# A nanobody against a tRNA-splicing endonuclease

We begin with a nanobody whose CDR3 lies alongside a strand of its target, the tRNA-splicing endonuclease of Methanothermobacter thermautotrophicus. Every structure and outcome here is computed, with nothing measured at the bench.

The target: MRVEGQLGDEVVTIKATSIARRLHGKSHYGKMYEDRLQLSLIEAAYLMERGKLKLMKDDDEVSPEEFISLLGERGLYSKYLVYRDLRNRGYIVKTGFKYGAEFRLYERGGAPGRTHSAYLVRVISENDTIHALDFSSYVRVAHGVNKKLLMAFLDDEEDITYYLVDWIRP

The starting binder: EVQLVESGGGVVQPGRSLRLSCAASGFTISDYHMHWVRQAPGKGLEWIGNIQPSGKTFYNPSLKSLVTISRDDSTNTLYLQMNSLRAEDTAIYYCARFKESGGIVHPDYWGKGTLVTVSS

The two are predicted to dock like this:
Amino acid sequence: MRVEGQLGDEVVTIKATSIARRLHGKSHYGKMYEDRLQLSLIEAAYLMERGKLKLMKDDDEVSPEEFISLLGERGLYSKYLVYRDLRNRGYIVKTGFKYGAEFRLYERGGAPGRTHSAYLVRVISENDTIHALDFSSYVRVAHGVNKKLLMAFLDDEEDITYYLVDWIRP
Amino acid sequence: EVQLVESGGGVVQPGRSLRLSCAASGFTISDYHMHWVRQAPGKGLEWIGNIQPSGKTFYNPSLKSLVTISRDDSTNTLYLQMNSLRAEDTAIYYCARFKESGGIVHPDYWGKGTLVTVSS
């Protein structure tokens, strides 16, 4: 059973049905409003891959291939791969935007409203267009919010390695 | 016993190149993720790059055109080649061994560092 989502410029919107509320309430996808569930493009791509979301632009269905191409054009494909890998490993993955990070991550069994997120996640790959960033700044931000920093390195074979980075004085 | 010993630091003129070495003992360097990190005076740690067991390398995007990481398995030594040195490259340079545990790679040993001073 797939829910239907409407593709906007920056988000995918799903009507607030019982299925949409369960996606948010049990698996913590997106942001839930009274009348809708808003998904990031990355979250939508993951739910499409899992067979849970049918994506529409107005009256036309958007195929998975078309949407992945859109992610590529937006510089989001590397972030999607990391998101997918973390979700497939059983983590709850939320935006890290207010911390200047790609994601914030809960431990397995943790969730918003029950625990605090444990990690901030930064994504590095050769295909990213993000600015080179001060490593110490990332560690300082994570420390300031009592989280650890994971650096997710994506290679050209789409393999992902996660490096835990602590503020360790030599 | 695990040891990491950096060498090759010193005073160099701007525009010159410098190669740092990190001699590893007590383990096989190609079995681990090896990283270079630097700390400029009064600043925090800045990640330079790494070399994975596979031989693949990743770099801080701000430094990618200026540095190269390599290793020589026959001498168990990690290298950092730095080109077109500038005053802002003045720092203590550390090598670090990272170990995979539970699907996450984390540091477990650090060298003591070697000082590079870029001064005219």
């Amino acid at each position: 059973m797939r829910v239907e989502g409407q593709l906007g410029d920056e988000v995918v919107t799903i009507k607030a049905t019982s299925i949409a509320r369960r996606l948010h309430g049990k698996s913590h996808y997106g942001k839930m409003y009274e009348d809708r569930l808003q998904l990031s493009l990355i979250e939508a791509a993951y739910l499409m891959e899992r067979g849970k979301l049918k994506l529409m632009k107005d009256d036309d269905e958007v195929s998975p291939e078309e949407f992945i191409s859109l992610l590529g054009e937006r510089g989001l494909y590397s972030k999607y791969l990391v998101y997918r890998d973390l979700r497939n490993r059983g983590y709850i993955v939320k935006t890290g935007f207010k911390y200047g990070a790609e994601f914030r991550l809960y431990e397995r069994g943790g969730a918003p409203g029950r625990t605090h997120s444990a990690y901030l996640v930064r994504v590095i790959s050769e295909n990213d267009t993000i600015h080179a960033l001060d490593f110490s700044s990332y560690v300082r931000v994570a420390h300031g919010v009592n989280k650890k920093l994971l650096m997710a390195f994506l290679d050209d074979e789409e393999d992902i390695t996660y490096y835990l980075v602590d503020w360790i004085r030599p | 016993e695990v040891q990491l010993v950096e060498s090759g630091g010193g005073v160099v003129q701007p525009g010159r190149s410098l190669r740092l070495s990190c001699a590893a003992s007590g383990f096989t360097i190609s079995d681990y993720h090896m990283h270079w990190v630097r700390q400029a005076p009064g600043k925090g740690l800045e990640w330079i790059g790494n070399i994975q067991p596979s031989g693949k390398t990743f770099y801080n995007p701000s430094l990618k055109s200026l540095v190269t990481i390599s290793r020589d398995d026959s001498t168990n030594t990690l290298y950092l080649q730095m080109n077109s040195l500038r005053a802002e490259d003045t720092a203590i340079y550390y090598c670090a061994r990272f170990k995979e545990s539970g699907g996450i790679v984390h540091p477990d040993y650090w060298g003591k560092g070697t000082l590079v001073t870029v001064s005219s």

Numbering runs sequentially along each chain, without an antibody scheme. The binder's Val105 makes backbone hydrogen bonds with target Tyr162 and Leu164. Between those two sits Tyr163, which all three CDRs touch. The binder's framework joins in too, with Trp47 resting on target Phe135 and Phe153.

Each design is built on, and compared with, the best so far: the incumbent.

## CDR3 along the target strand

First comes I104L, at a CDR3 isoleucine lying against target Leu150 and Leu164. The substitution is predicted to be neutral, so the incumbent stays. Leucine is similarly hydrophobic, but the pose is too uncertain to say whether it keeps those contacts.

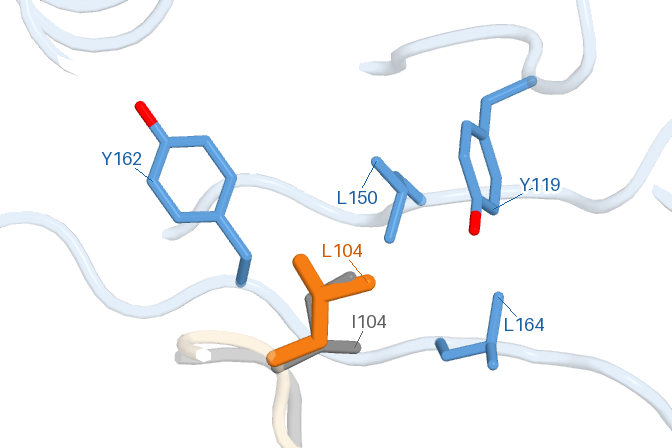
I104L near target Leu150 and Leu164, with the old side chain gray, the new one orange and target residues blue. Here and below, any dashes link polar atoms that lie close in one sampled model; only those that persist from model to model count as bonds in the text.

Next, I104E changes the same isoleucine, while V105I replaces the strand-pairing valine that rests on target Tyr163. This design underperforms in silico and is set aside. No reliable pose emerges. A charge beside two leucines may be costly, though we cannot separate the substitutions.

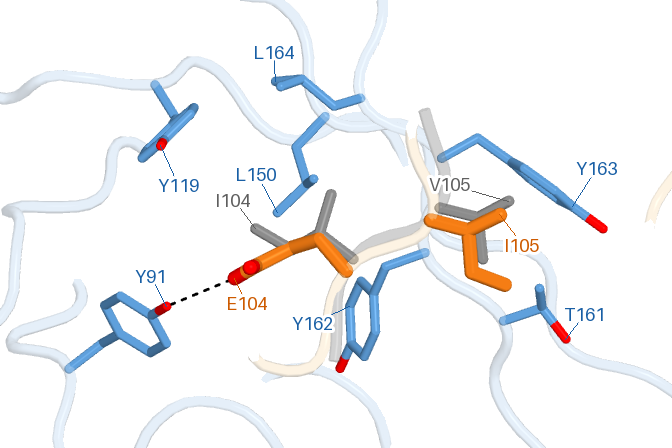
I104E and V105I, with target Leu150, Tyr162, Tyr163 and Leu164.

Now consider G103W, where the glycine only grazes target Arg89 and Tyr162. The predicted effect is strongly positive, and this becomes the incumbent. Trp103 meets target Leu86, Arg89, Tyr91, Leu150 and Tyr162, and hydrogen-bonds to Tyr91. Its broad ring probably covers a largely hydrophobic patch that glycine leaves open.

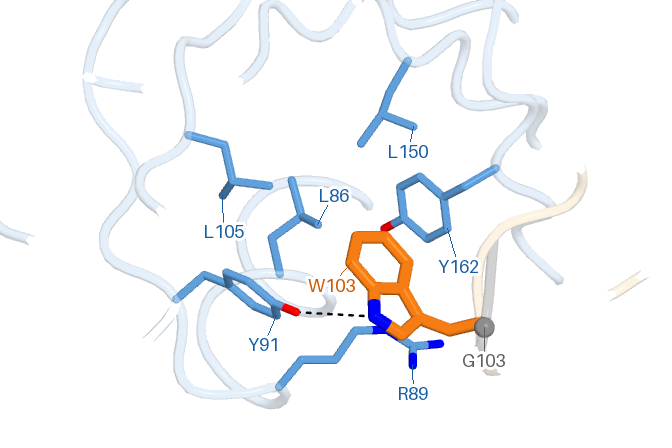
G103W among target Leu86, Arg89, Tyr91, Leu150 and Tyr162.

W103M puts methionine on that patch, and V105W enlarges the residue over target Tyr163. Together they are predicted to be deleterious, so we keep Trp103 and Val105. Met103 loses target Leu150 and the hydrogen bond to Tyr91, while Trp105 keeps the backbone pairing and reaches target Thr161. The losses may outweigh the gain, but neither change is tested alone.

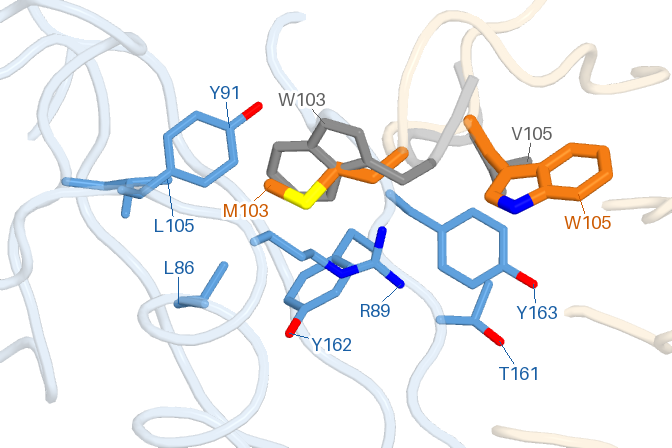
W103M and V105W, with target Arg89, Tyr91, Thr161 and Tyr163.

## Around target Tyr163 and Leu164

In CDR2, N50W replaces an asparagine that hydrogen-bonds to target Tyr163. The design performs about as well in silico as the incumbent, which stays. Trp50 preserves that bond and contacts target Met151 and Phe153, but binder Trp47 loses Phe153. This looks like a trade of contacts.

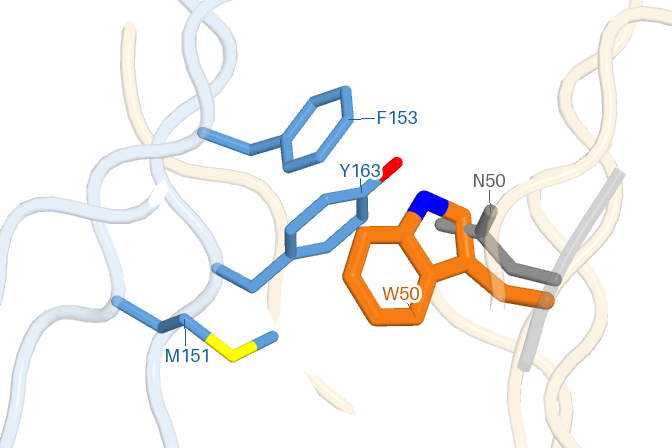
N50W beside target Met151, Phe153 and Tyr163.

Back in CDR3, P107Y replaces a proline that just brushes target Leu164. Here the predicted effect is strongly negative, and proline remains. The binder cannot be placed with confidence, so contacts offer no explanation. Perhaps tyrosine is too bulky for this part of the loop.

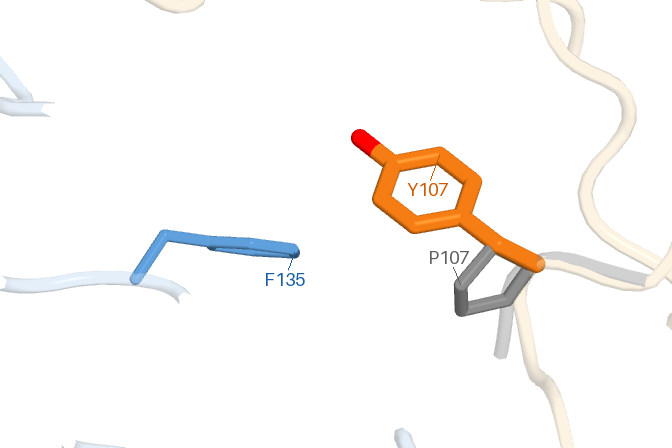
P107Y near target Phe135, with the old binder laid onto the new pose.

H35F changes a CDR1 histidine touching target Tyr163, and I104D changes the isoleucine on target Leu150 and Leu164. The pair underperforms in silico and is dropped. Phe35 still touches Tyr163, but Asp104 leaves both leucines for target Tyr162, and binder Trp103 loses its hydrogen bond. As with glutamate, an acid may suit this greasy site poorly, although again it has company.

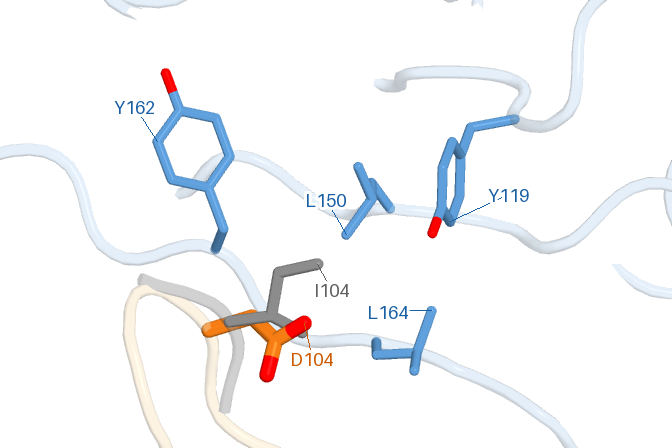
I104D with target Leu150, Tyr162 and Leu164.

Take W103G, V105N and P107Y together: they replace the tryptophan by target Tyr91, the valine on Tyr163 and the proline near Leu164. This is predicted to be strongly deleterious, and the incumbent holds. There is no trustworthy pose to inspect. P107Y already does badly alone and could be explanation enough.

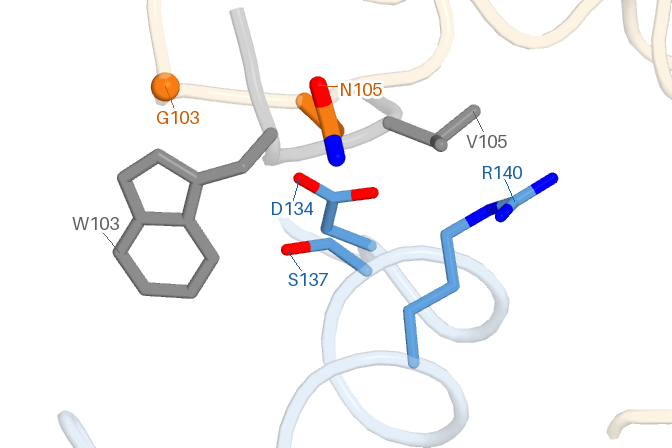
W103G and V105N near target Asp134, Ser137 and Arg140, with the old binder laid onto the new pose.

## Across the CDRs

H35W, Q52K and V105L change one residue in each loop. The old histidine and valine lie against target Tyr163, and the glutamine hydrogen-bonds to target Thr161 and Tyr163. The design outperforms the incumbent by a wide margin in silico, and all three substitutions carry forward.

Trp35 now spans target Phe135, Phe153, Tyr163, Val165 and Trp167. Lys52 forms a salt bridge with target Asp155 and keeps the bond to Thr161, while binder Leu105 does what valine did. Wider hydrophobic coverage and complementary charge are plausible reasons, but the credit belongs to the set.

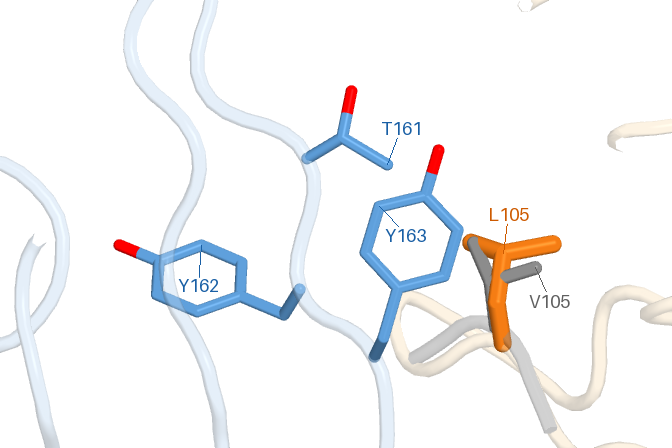
V105L against target Thr161, Tyr162 and Tyr163.

What happens with W35H, W103G and L105V? These replace the tryptophans by target Phe135 and Tyr91, and the leucine on Tyr163. The predicted effect is large and negative, leaving the incumbent in place. Backbone pairing survives, but His35 reaches only target Tyr163, Gly103 makes scant contact, and binder Lys56 loses its salt bridges. Lys52 apparently cannot sustain the gains by itself.

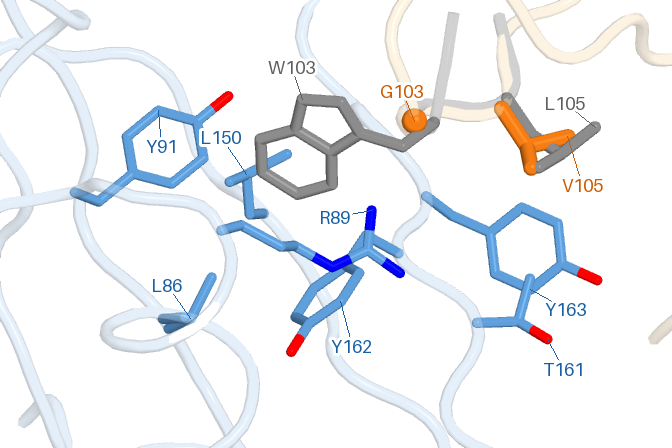
L105V and W103G, with target Arg89, Tyr91, Tyr162 and Tyr163.

A related design, W35H, W103G and L105N, removes the same rings and puts a polar side chain over target Tyr163. It too underperforms badly in silico and is discarded. Asn105 adds a hydrogen bond to the backbone of target Tyr162, which seemingly cannot offset the lost ring contacts and the broken salt bridge from binder Lys52.

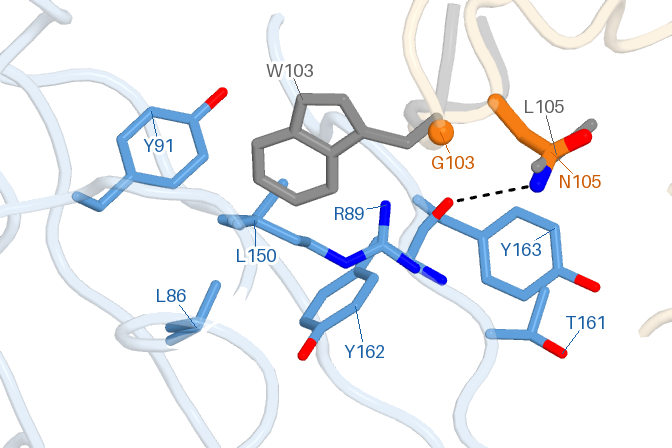
L105N and W103G, with target Arg89, Tyr91, Tyr162 and Tyr163.

H33T, N50D and L105H all alter neighbors of target Tyr163: the histidine and asparagine hydrogen-bond to it, and the leucine leans on it. The combination is predicted to be highly deleterious and is not kept. Disturbing that cluster is a possible cause, but the pose is too doubtful to tell.

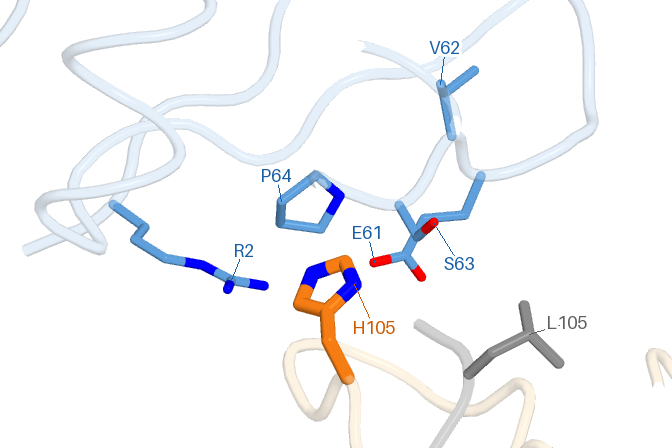
L105H near target Arg2, Glu61 and Val62, with the old binder laid onto the new pose.

## The strand and its flanks

L105F changes only the binder leucine over target Tyr163. Its predicted effect is neutral, so leucine stays. Phe105 retains the backbone pairing and spreads across target Thr161, Tyr162 and Tyr163. The backbone may matter more here than extra side-chain bulk.

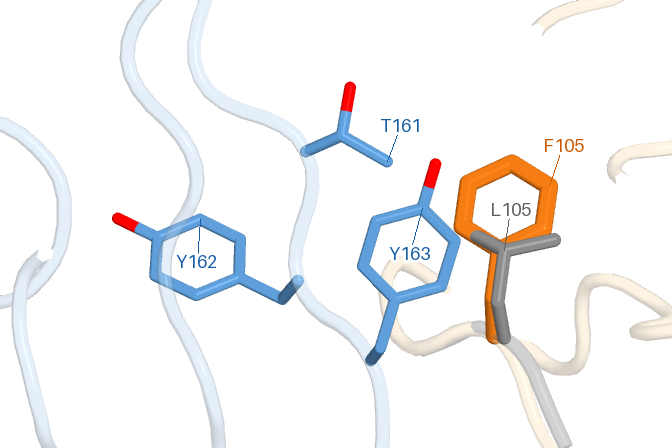
L105F over target Thr161, Tyr162 and Tyr163.

S101V and P107I replace a serine with no consistent target contact and the proline skimming target Leu164. The pair is predicted to be slightly beneficial and gives us a new incumbent. Val101 still has no steady partner, while Ile107 reaches target Trp167. That hydrophobic contact may help, though valine could also influence the loop.

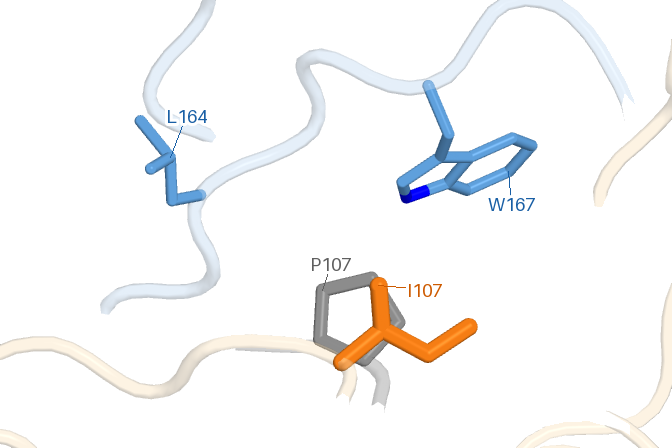
P107I beside target Leu164 and Trp167.

Now W103G alone removes the ring that covers the patch around target Tyr91. The substitution is predicted to be neutral, and the incumbent keeps Trp103. Gly103 gives up that packing but makes a backbone hydrogen bond to target Arg89, while binder Gln39 and Asn60 gain bonds to target Arg169 and Ala132, respectively. Given tryptophan's large earlier benefit, its value seems to depend on context: the remodeled interface may now compensate for its absence.

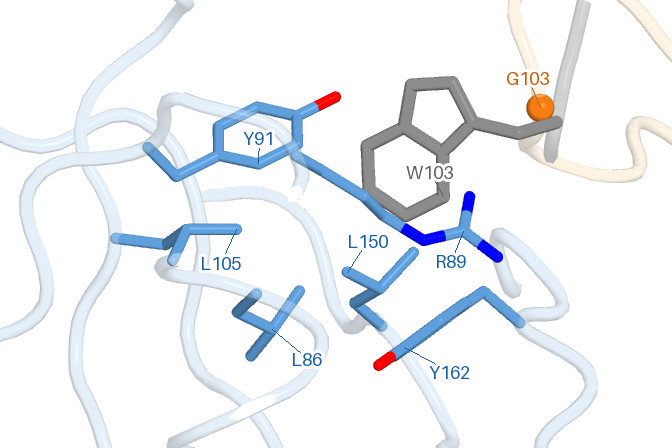
W103G among target Leu86, Arg89, Tyr91, Leu150 and Tyr162.

## The whole interface

The best design carries H35W, Q52K, S101V, G103W, V105L and P107I. It far outperforms the start in silico, with a confidently predicted interface.

Its sequence: EVQLVESGGGVVQPGRSLRLSCAASGFTISDYHMWWVRQAPGKGLEWIGNIKPSGKTFYNPSLKSLVTISRDDSTNTLYLQMNSLRAEDTAIYYCARFKEVGWILHIDYWGKGTLVTVSS

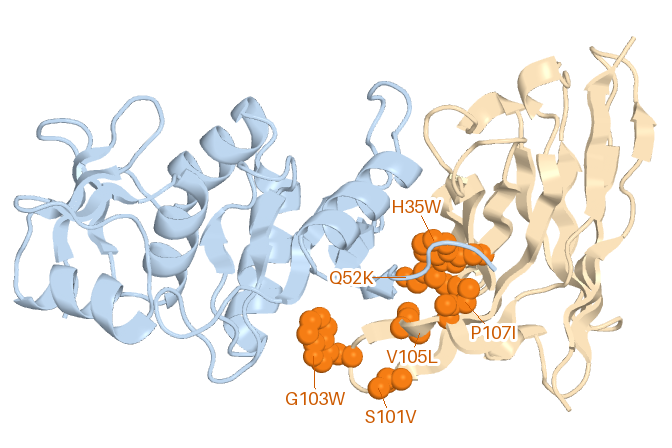
The final complex, with the target pale blue, the binder pale orange and side chains that differ from the start as orange spheres.

So what does this target want? The predictions favor a CDR3 whose backbone pairs with target Tyr162 and Leu164 through binder position 105, where leucine and phenylalanine serve about equally. Around target Tyr163, they favor keeping the hydrogen-bonding binder residues His33 and Asn50. Introduced as a set with that leucine, tryptophan at 35 covers the target's aromatic surface and lysine at 52 meets its Asp155.

On the binder's CDR3, tryptophan at 103 helps greatly in the starting context but appears dispensable in the final one, and isoleucine suits 104 and probably 107. The predictions argue against tyrosine at 107 and, with less certainty about the cause, against acids at 104, removing both added tryptophans together, or swapping several partners of target Tyr163 for other polar residues at once.